User: The target is adenosylmethionine decarboxylase from Bacteria candidate phyla.

Target sequence: MNKSKKPFTGLHVLGEITTDEVEKLKSLNQTKKYIRNVIKKYNLHELGSFYYKFLEGGGFTGLVSLVESHISIHTWPELGYLTLDVYLCNYSKNNSSATKKIFGEIAMFFKPMKIIKRAIKR

Starting nanobody, numbered sequentially along the chain: QVQLQESGGGLVQAGGSLRLSCVASGRIDDSDFLVWFRQAPGKERKFVAAIEEWLRAYAESVKGRFTISRDNAKNTVHLQMNSLKPEDTAVYYCHSLDITKGPPYWGKGTQVTVSS

Predicted structure:
């Protein structure tokens, strides 16, 4: 008897984003609030998160643990640059569309000037 | 490789409207970020609007006046520009941000001139 896909198969979208939105790259609280709203919009469940703000004009890093997997972000205001990872496993349903949409929502928040993007099944 | 060609620019009085078009020579993936930029004389290119699937983003200076849209059947992206101001005068470029498909190509752009 074949089961559907293994619980570890999912879609991982990875991005490097360039932006002129330097103040957003410094604003941990604005970004954290936006990401939480996106998580709620897509009916995901946050298990916990960790954010760290680098001092004085620096960026921040964030890791968000989800029931389905995770979101991570790291910003460099001095470079106008951030990395963004969104991974959702396809445990009992296909979350691949949600993964792409969540990545898109967060990327658009930063009004991207340039993106390098990869989507990987794993 | 995909080439993007802009059209629809012209001379218009302040308060007027223009609709720009960007036609792709090949298939555009729904997940690609398609962006309108503009470049005024002597200035750097600036973000105007972006579309990805059903998501849209706008520069603050154009919110409420400009609308980006996509027609997948015609492989075309549009920028509807209403309530135009002299500050909107620029060459407008359509561009794809997903560089995994090779180096980015910039077209000639389309000139928009808004007279007062």
């Amino acid at each position: 008897m074949n089961k559907s896909k293994k619980p570890f198969t999912g879609l991982h979208v990875l991005g490097e984003i360039t932006t002129d939105e330097v103040e957003k790259l410094k604003s941990l609280n604005q970004t954290k609030k936006y990401i939480r709203n996106v998580i709620k919009k897509y009916n995901l469940h946050e298990l916990g998160s960790f954010y760290y703000k680098f001092l004085e004009g620096g960026g921040f890093t964030g890791l968000v643990s989800l029931v389905e997997s995770h979101i991570s972000i790291h910003t460099w205001p001095e470079l106008g640059y951030l990395t963004l990872d969104v991974y959702l496993c396809n445990y009992s349903k296909n979350n691949s569309s949600a993964t792409k949409k969540i990545f898109g929502e967060i990327a658009m928040f930063f009004k991207p000037m340039k993106i390098i993007k990869r989507a990987i099944k794993r | 490789q995909v080439q993007l060609q802009e059209s629809g620019g012209g001379l218009v009085q302040a308060g007027g409207s223009l609709r720009l078009s960007c036609v792709a020579s090949g298939r555009i993936d729904d997940s690609d970020f398609l962006v309108w930029f503009r470049q005024a004389p002597g200035k750097e290119r600036k973000f105007v609007a972006a579309i990805e699937e059903w998501l849209r983003a706008y520069a603050e200076s154009v919110k409420g006046r400009f609308t980006i849209s996509r027609d997948n059947a015609k492989n075309t992206v549009h920028l509807q520009m209403n309530s135009l101001k002299p500050e909107d005068t620029a060459v407008y470029y359509c561009h794809s941000l997903d560089i995994t498909k090779g180096p980015p190509y910039w077209g000639k752009g389309t000139q928009v001139t808004v007279s007062s």

Reply: Every structure and outcome here is a computational prediction, not a laboratory measurement.

User: The first design is E53D+R56T, in the binder's CDR2. E53 only grazes target K101, and R56 has no lasting contact. How does binding shift, if at all?

Reply: Predicted binding shifts upward, so this becomes the parent sequence. Neither new residue holds a steady contact, but in CDR3, L97 gains a backbone hydrogen bond with target I115, and I99 meets target K114. The benefit may be indirect, and neither substitution can be credited alone.

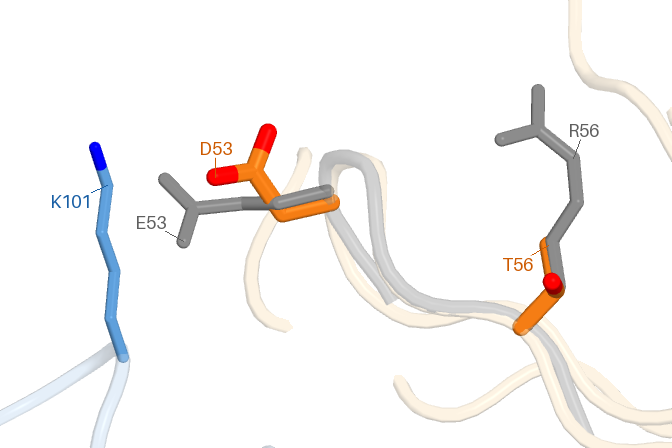
E53D+R56T near target K101, with old side chains in gray, new ones in orange and target residues in blue. Throughout, dashed lines are the polar contacts of just the one model drawn; the text counts only contacts that most of the models share.

User: Binder E52 lightly brushes target G104, M108 and K117. How does E52W compare with the parent sequence in affinity?

Reply: It is predicted to outperform it by far, and is carried forward. W52 lies against K101, G104, E105 and M108 on the target helix. Binder D53 gains a salt bridge to target K101, and the binder's Y58 backbone bonds to target K111, although a few other contacts go. Glycine has no side chain, so target G104 probably leaves room for a broad ring to settle on the helix.

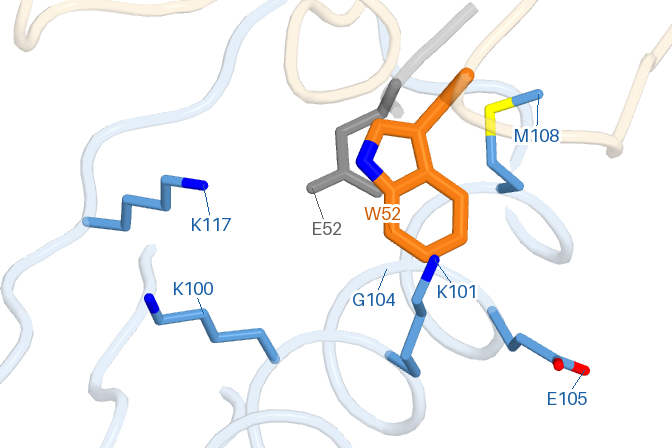
E52W with target K100, K101, G104, E105, M108 and K117.

User: In CDR3, L97 rests on target P112, M113 and I115, and I99 on target I116. Is binding stronger or weaker with L97I+I99L?

Reply: Much stronger in the prediction, and both substitutions join the parent sequence. I97 spans target P112 through I115, L99 touches target K114, and both make backbone hydrogen bonds with target I115. Binder T100 also bonds to the backbone of target K117. Moving the side-chain branch points may help CDR3 lie along the target strand, though the individual contributions are unknown.

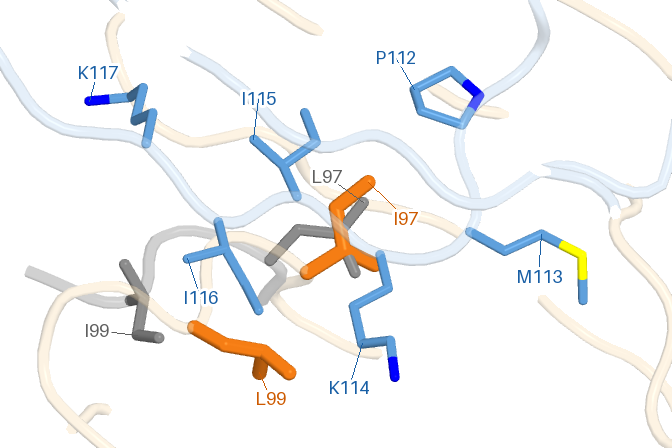
L97I+I99L beside target residues P112 through K117.

User: Binder F33 contacts target G104, M108 and I115, while L99 touches target K114 and bonds to I115. Does F33G+L99P bind less or more avidly than the parent sequence?

Reply: Far less avidly, as modelled. G33 has no steady contact, and P99 touches target I116 without the backbone bond. Glycine removes a ring that bridges helix and strand, and proline lacks a backbone hydrogen to donate, so either could be responsible.

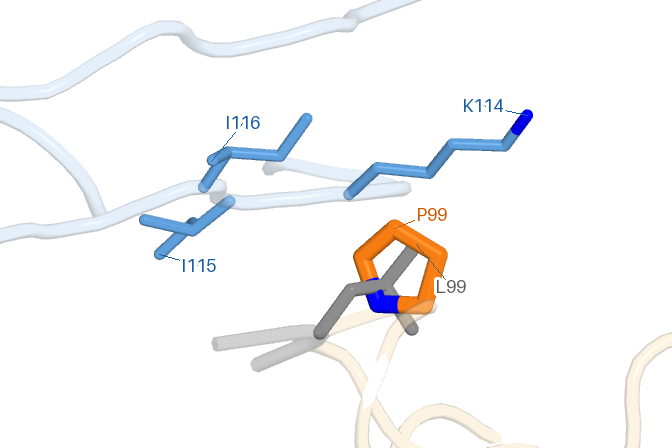
L99P with target K114, I115 and I116.

User: Binder D98 lies against target K117 and forms a salt bridge with it. Does D98E shift binding?

Reply: Predicted binding hardly shifts, so the parent sequence keeps D98. E98 preserves both interactions, and binder L99 adds a contact with target I116. The flexible lysine can probably accommodate an acid of either length.

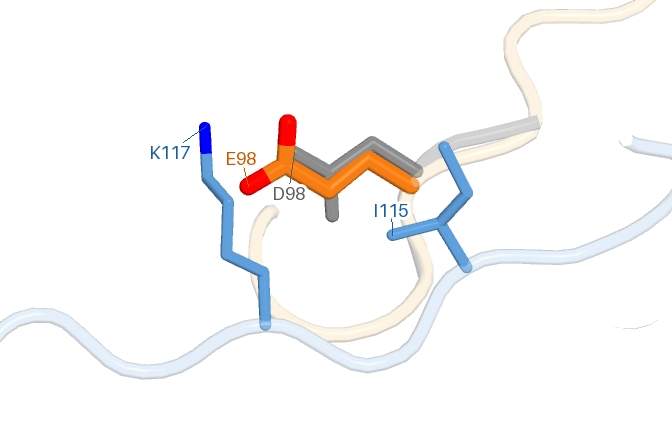
D98E with target I115 and K117.

User: Binder L55 leans on target E105 and M108, and F33 on target G104, M108 and I115. How does F33N+L55Y compare with the parent sequence?

Reply: Its predicted affinity falls far short. No reliable bound arrangement emerges, so the new contacts are unknown. Trading the ring at 33 for a small polar amide is a plausible cause, but the bulkier tyrosine could contribute.

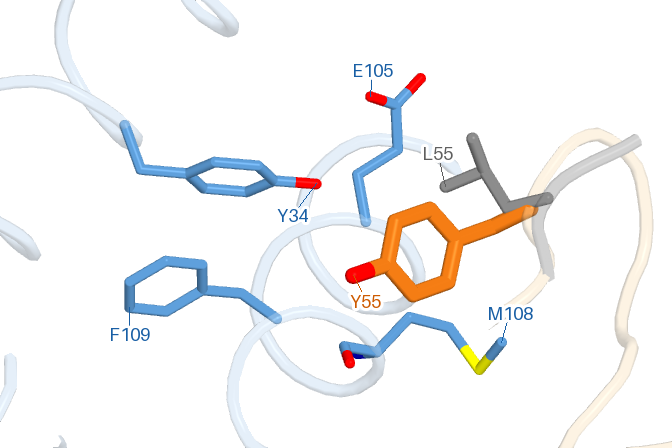
L55Y laid onto the parent sequence's pose, with target Y34, E105, M108 and F109.

User: Binder A57 just reaches target M108 and K111. Stronger or weaker with A57E?

Reply: Neither; computed binding is about equal, and A57 stays. E57 rests against target M108 but makes no salt bridge with target K111. This position seems to have room for a longer side chain without profiting from it.

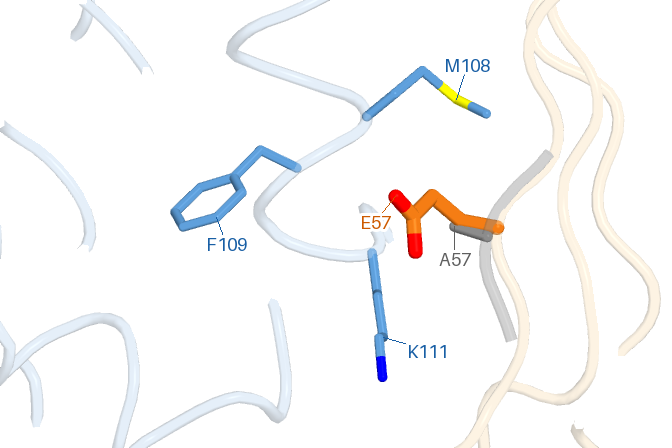
A57E with target M108, F109 and K111.

User: Binder I51 skims target M108, while F33 covers target G104, M108 and I115. Does F33R+I51W bind less or more avidly?

Reply: Far less avidly, by prediction, and the binder cannot be placed with confidence. Arginine would bring a charge into a largely nonpolar patch, while tryptophan at 51 might disturb the nanobody's own packing. The two effects cannot be separated.

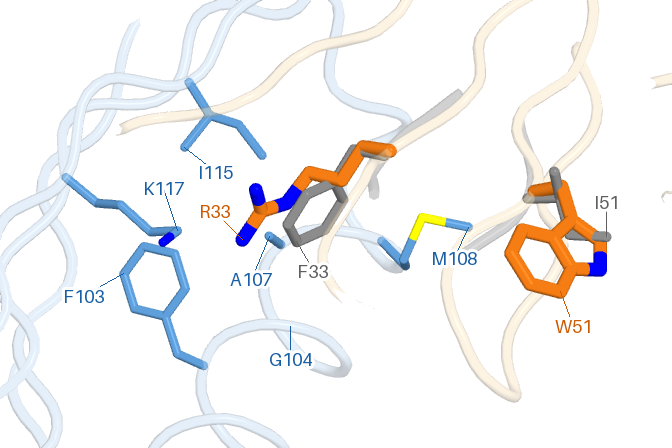
F33R+I51W laid onto the parent sequence's pose, with target F103, G104, A107, M108, I115 and K117.

User: Binder T100 hydrogen-bonds to the backbone of target K117, and A57 grazes target M108 and K111. How does binding shift with A57D+T100R?

Reply: It is predicted to shift sharply downward, leaving no dependable pose. Since position 57 tolerates glutamate, suspicion leans toward R100, which replaces a hydrogen-bonding hydroxyl with a positive charge near target K117. Aspartate need not behave like glutamate, however.

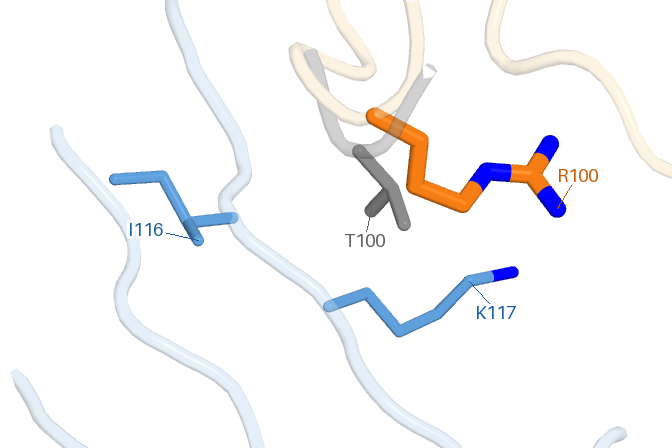
T100R with target I116 and K117.

User: D98Q replaces the binder's salt-bridge partner for target K117. How does it compare with the parent sequence?

Reply: It falls far short in predicted affinity. Q98 only brushes target I115 and K117, and binder T100 loses its hydrogen bond. Glutamine is close in size to the tolerated glutamate, which points to the negative charge as the important feature.

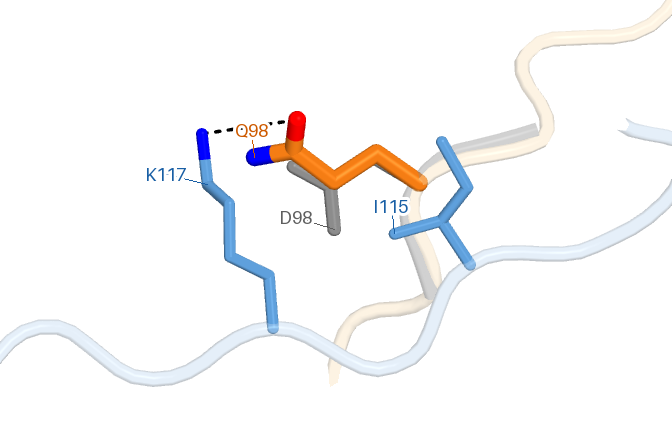
D98Q with target I115 and K117.

User: Binder A59 has only a glancing contact with target K111, while D98 pairs with target K117. Is A59I+D98L stronger or weaker?

Reply: Much weaker, as computed. I59 sits against target K111 and L98 against target I115 and K117, but the salt bridge at 98 disappears. So do binder E60's salt bridge to target K111 and binder T100's hydrogen bond. Nonpolar contact apparently cannot replace these interactions, though both substitutions may share the blame.

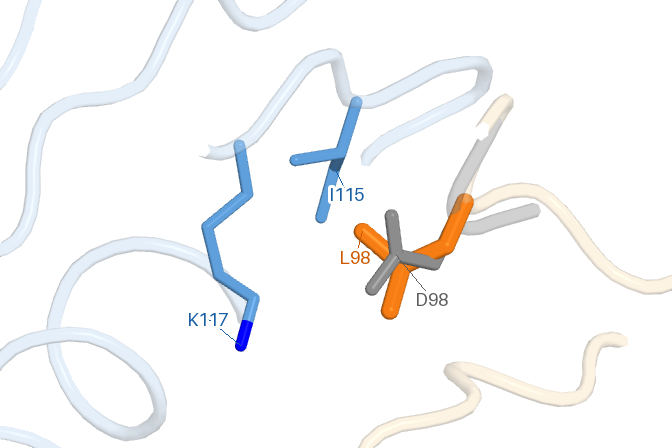
D98L with target I115 and K117.

User: Binder I97 lies along target P112 through I115, with a backbone bond to the latter, and I51 skims target M108. Does I51M+I97F bind less or more avidly?

Reply: It is expected to bind far less avidly. With no trustworthy pose, contacts cannot explain the drop. Phenylalanine may be too bulky where leucine and isoleucine fit, but an effect of M51 cannot be excluded.

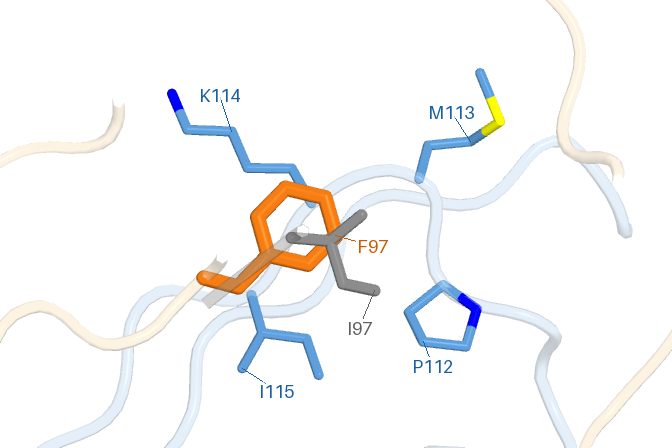
I97F with target P112, M113, K114 and I115.

User: I97E changes that same strand-contacting isoleucine on its own. Which way does binding shift, if at all?

Reply: Steeply downward in the prediction. E97 forms a salt bridge with target K114 but gives up the other strand contacts and the backbone bond. The binder moves, with F33 leaving target G104 and W52 leaving target K101. An aliphatic residue at 97 appears to hold the whole interface in position, which one new charge pair does not do.

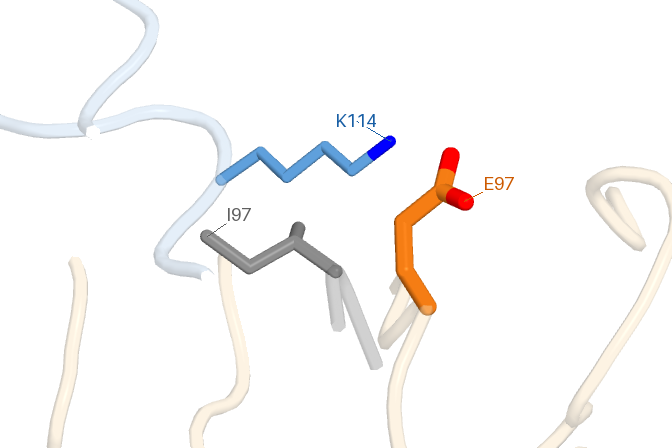
I97E with target K114, the old binder laid onto the new pose.

User: Binder L55 touches target E105 and M108, and I97 spans target P112 through I115. How does L55I+I97N compare with the parent sequence?

Reply: Its modelled affinity falls far short. I55 keeps both contacts and adds target G104, whereas N97 retains only target K114. Binder W52 also loses target K101 and E105. The resemblance to I97E suggests that polarity at 97 is the main problem, although this design does not isolate it.

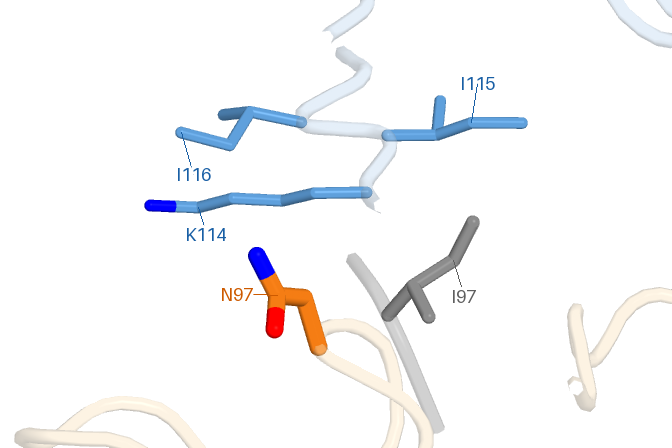
I97N with target K114, I115 and I116, the old binder laid onto the new pose.

User: Binder D53 makes a salt bridge with target K101, and A57 brushes target M108 and K111. Stronger or weaker with D53T+A57S?

Reply: Weaker, according to the prediction. S57 gains a hydrogen bond to the backbone of target M108, but T53 has no lasting contact. The lost salt bridge probably outweighs the new bond.

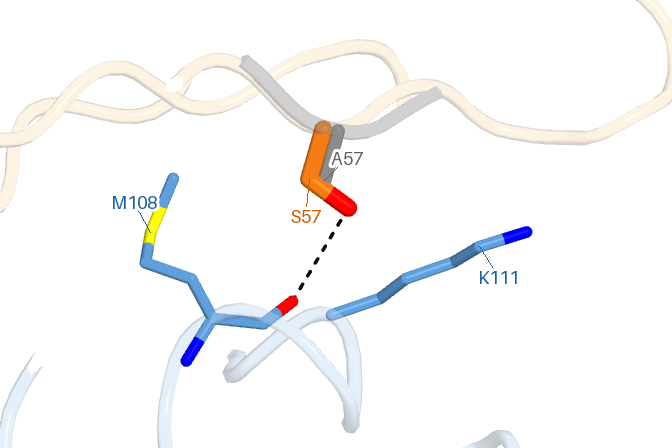
A57S with target M108 and K111.

User: Binder Y58 hydrogen-bonds through its backbone to target K111. Does Y58F bind less or more avidly?

Reply: About equally avidly, as predicted, so Y58 remains. F58 makes the same bond, presumably because a backbone interaction has no need of the tyrosine hydroxyl.

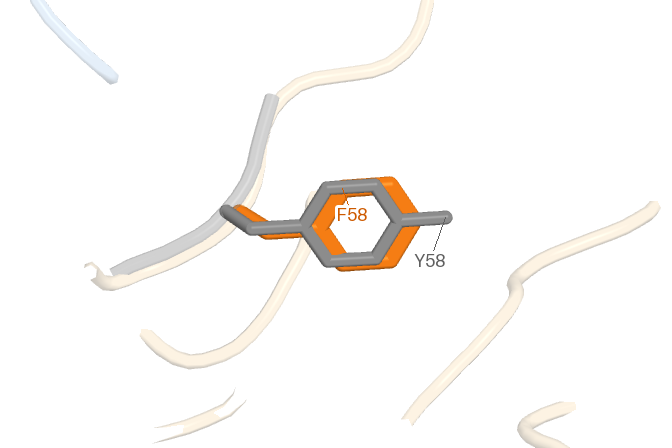
Y58F, with no target residue close enough to be drawn.

User: Binder L55 rests on target E105 and M108, and T100 bonds to the backbone of target K117. How does L55R+T100K shift binding?

Reply: Computed binding shifts far downward, and the pose is too uncertain to assign contacts. As with T100R, a positive charge at 100 might repel target K117. Both designs carry a second substitution, though, and losing leucine at 55 could matter as much.

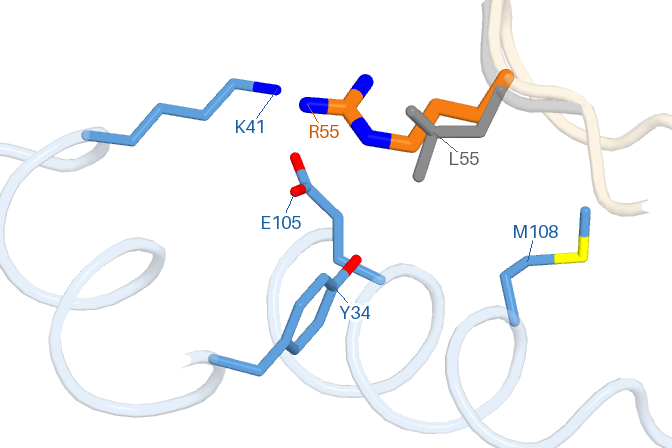
L55R laid onto the parent sequence's pose, with target Y34, K41, E105 and M108.

User: L55D alone replaces that leucine beside target E105 and M108. How does it compare with the parent sequence?

Reply: It is predicted to fall far short. D55 loses the leucine's packing and puts a negative charge close to target E105. Binder F47, W52 and Y58 also lose their contacts with target M113, K101 and K111, respectively. Repulsion and the loss of nonpolar surface probably act together.

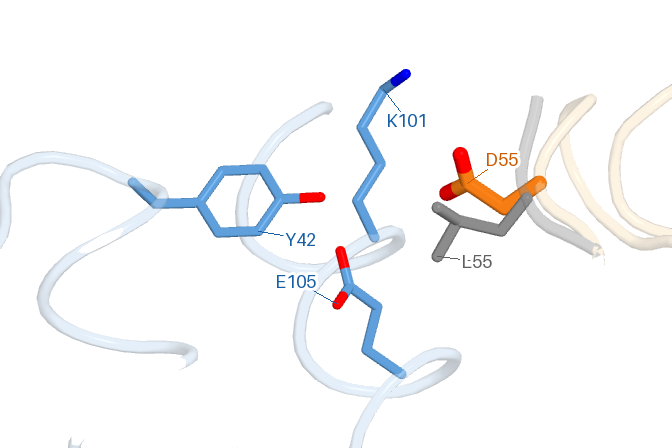
L55D with target Y42, K101 and E105, the old binder laid onto the new pose.

User: Which design is best overall?

Reply: The one carrying E52W+E53D+R56T+L97I+I99L. It is predicted to bind far better than the starting nanobody, and its interface is modelled with confidence.

Final sequence: QVQLQESGGGLVQAGGSLRLSCVASGRIDDSDFLVWFRQAPGKERKFVAAIWDWLTAYAESVKGRFTISRDNAKNTVHLQMNSLKPEDTAVYYCHSIDLTKGPPYWGKGTQVTVSS

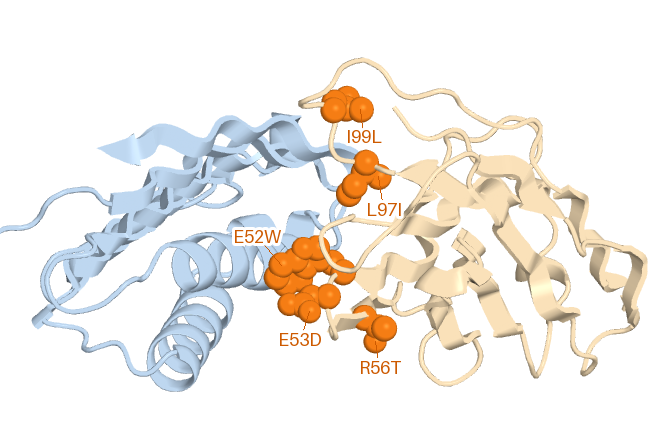
The whole final complex, with the target in pale blue, the binder in pale orange and side chains that differ from the start as orange spheres.

User: What does this target want from a binder?

Reply: The predictions favor nonpolar cover over the target helix around G104 and M108: tryptophan at binder position 52, leucine at 55 and, judging only from paired substitutions, phenylalanine at 33. Along the target strand, they favor branched aliphatic residues, binder I97 and L99, whose backbones pair with target I115. The binder's framework F37 and F47 add contact with target M113.

Around that core, they favor acids facing the target's lysines. The clearest case is aspartate or glutamate at binder position 98 for target K117, with binder D53 facing target K101 and binder E60 facing target K111. Threonine at binder position 100 adds a hydrogen bond to the strand, while A57E and Y58F make little difference.

On the binder, the predictions argue against polar residues at 97, a neutral residue at 98 and an acid at 55. With less certainty, because these changes come in pairs, they also disfavor losing the ring at 33, an aromatic at 97, proline at 99 and a positive charge at 100.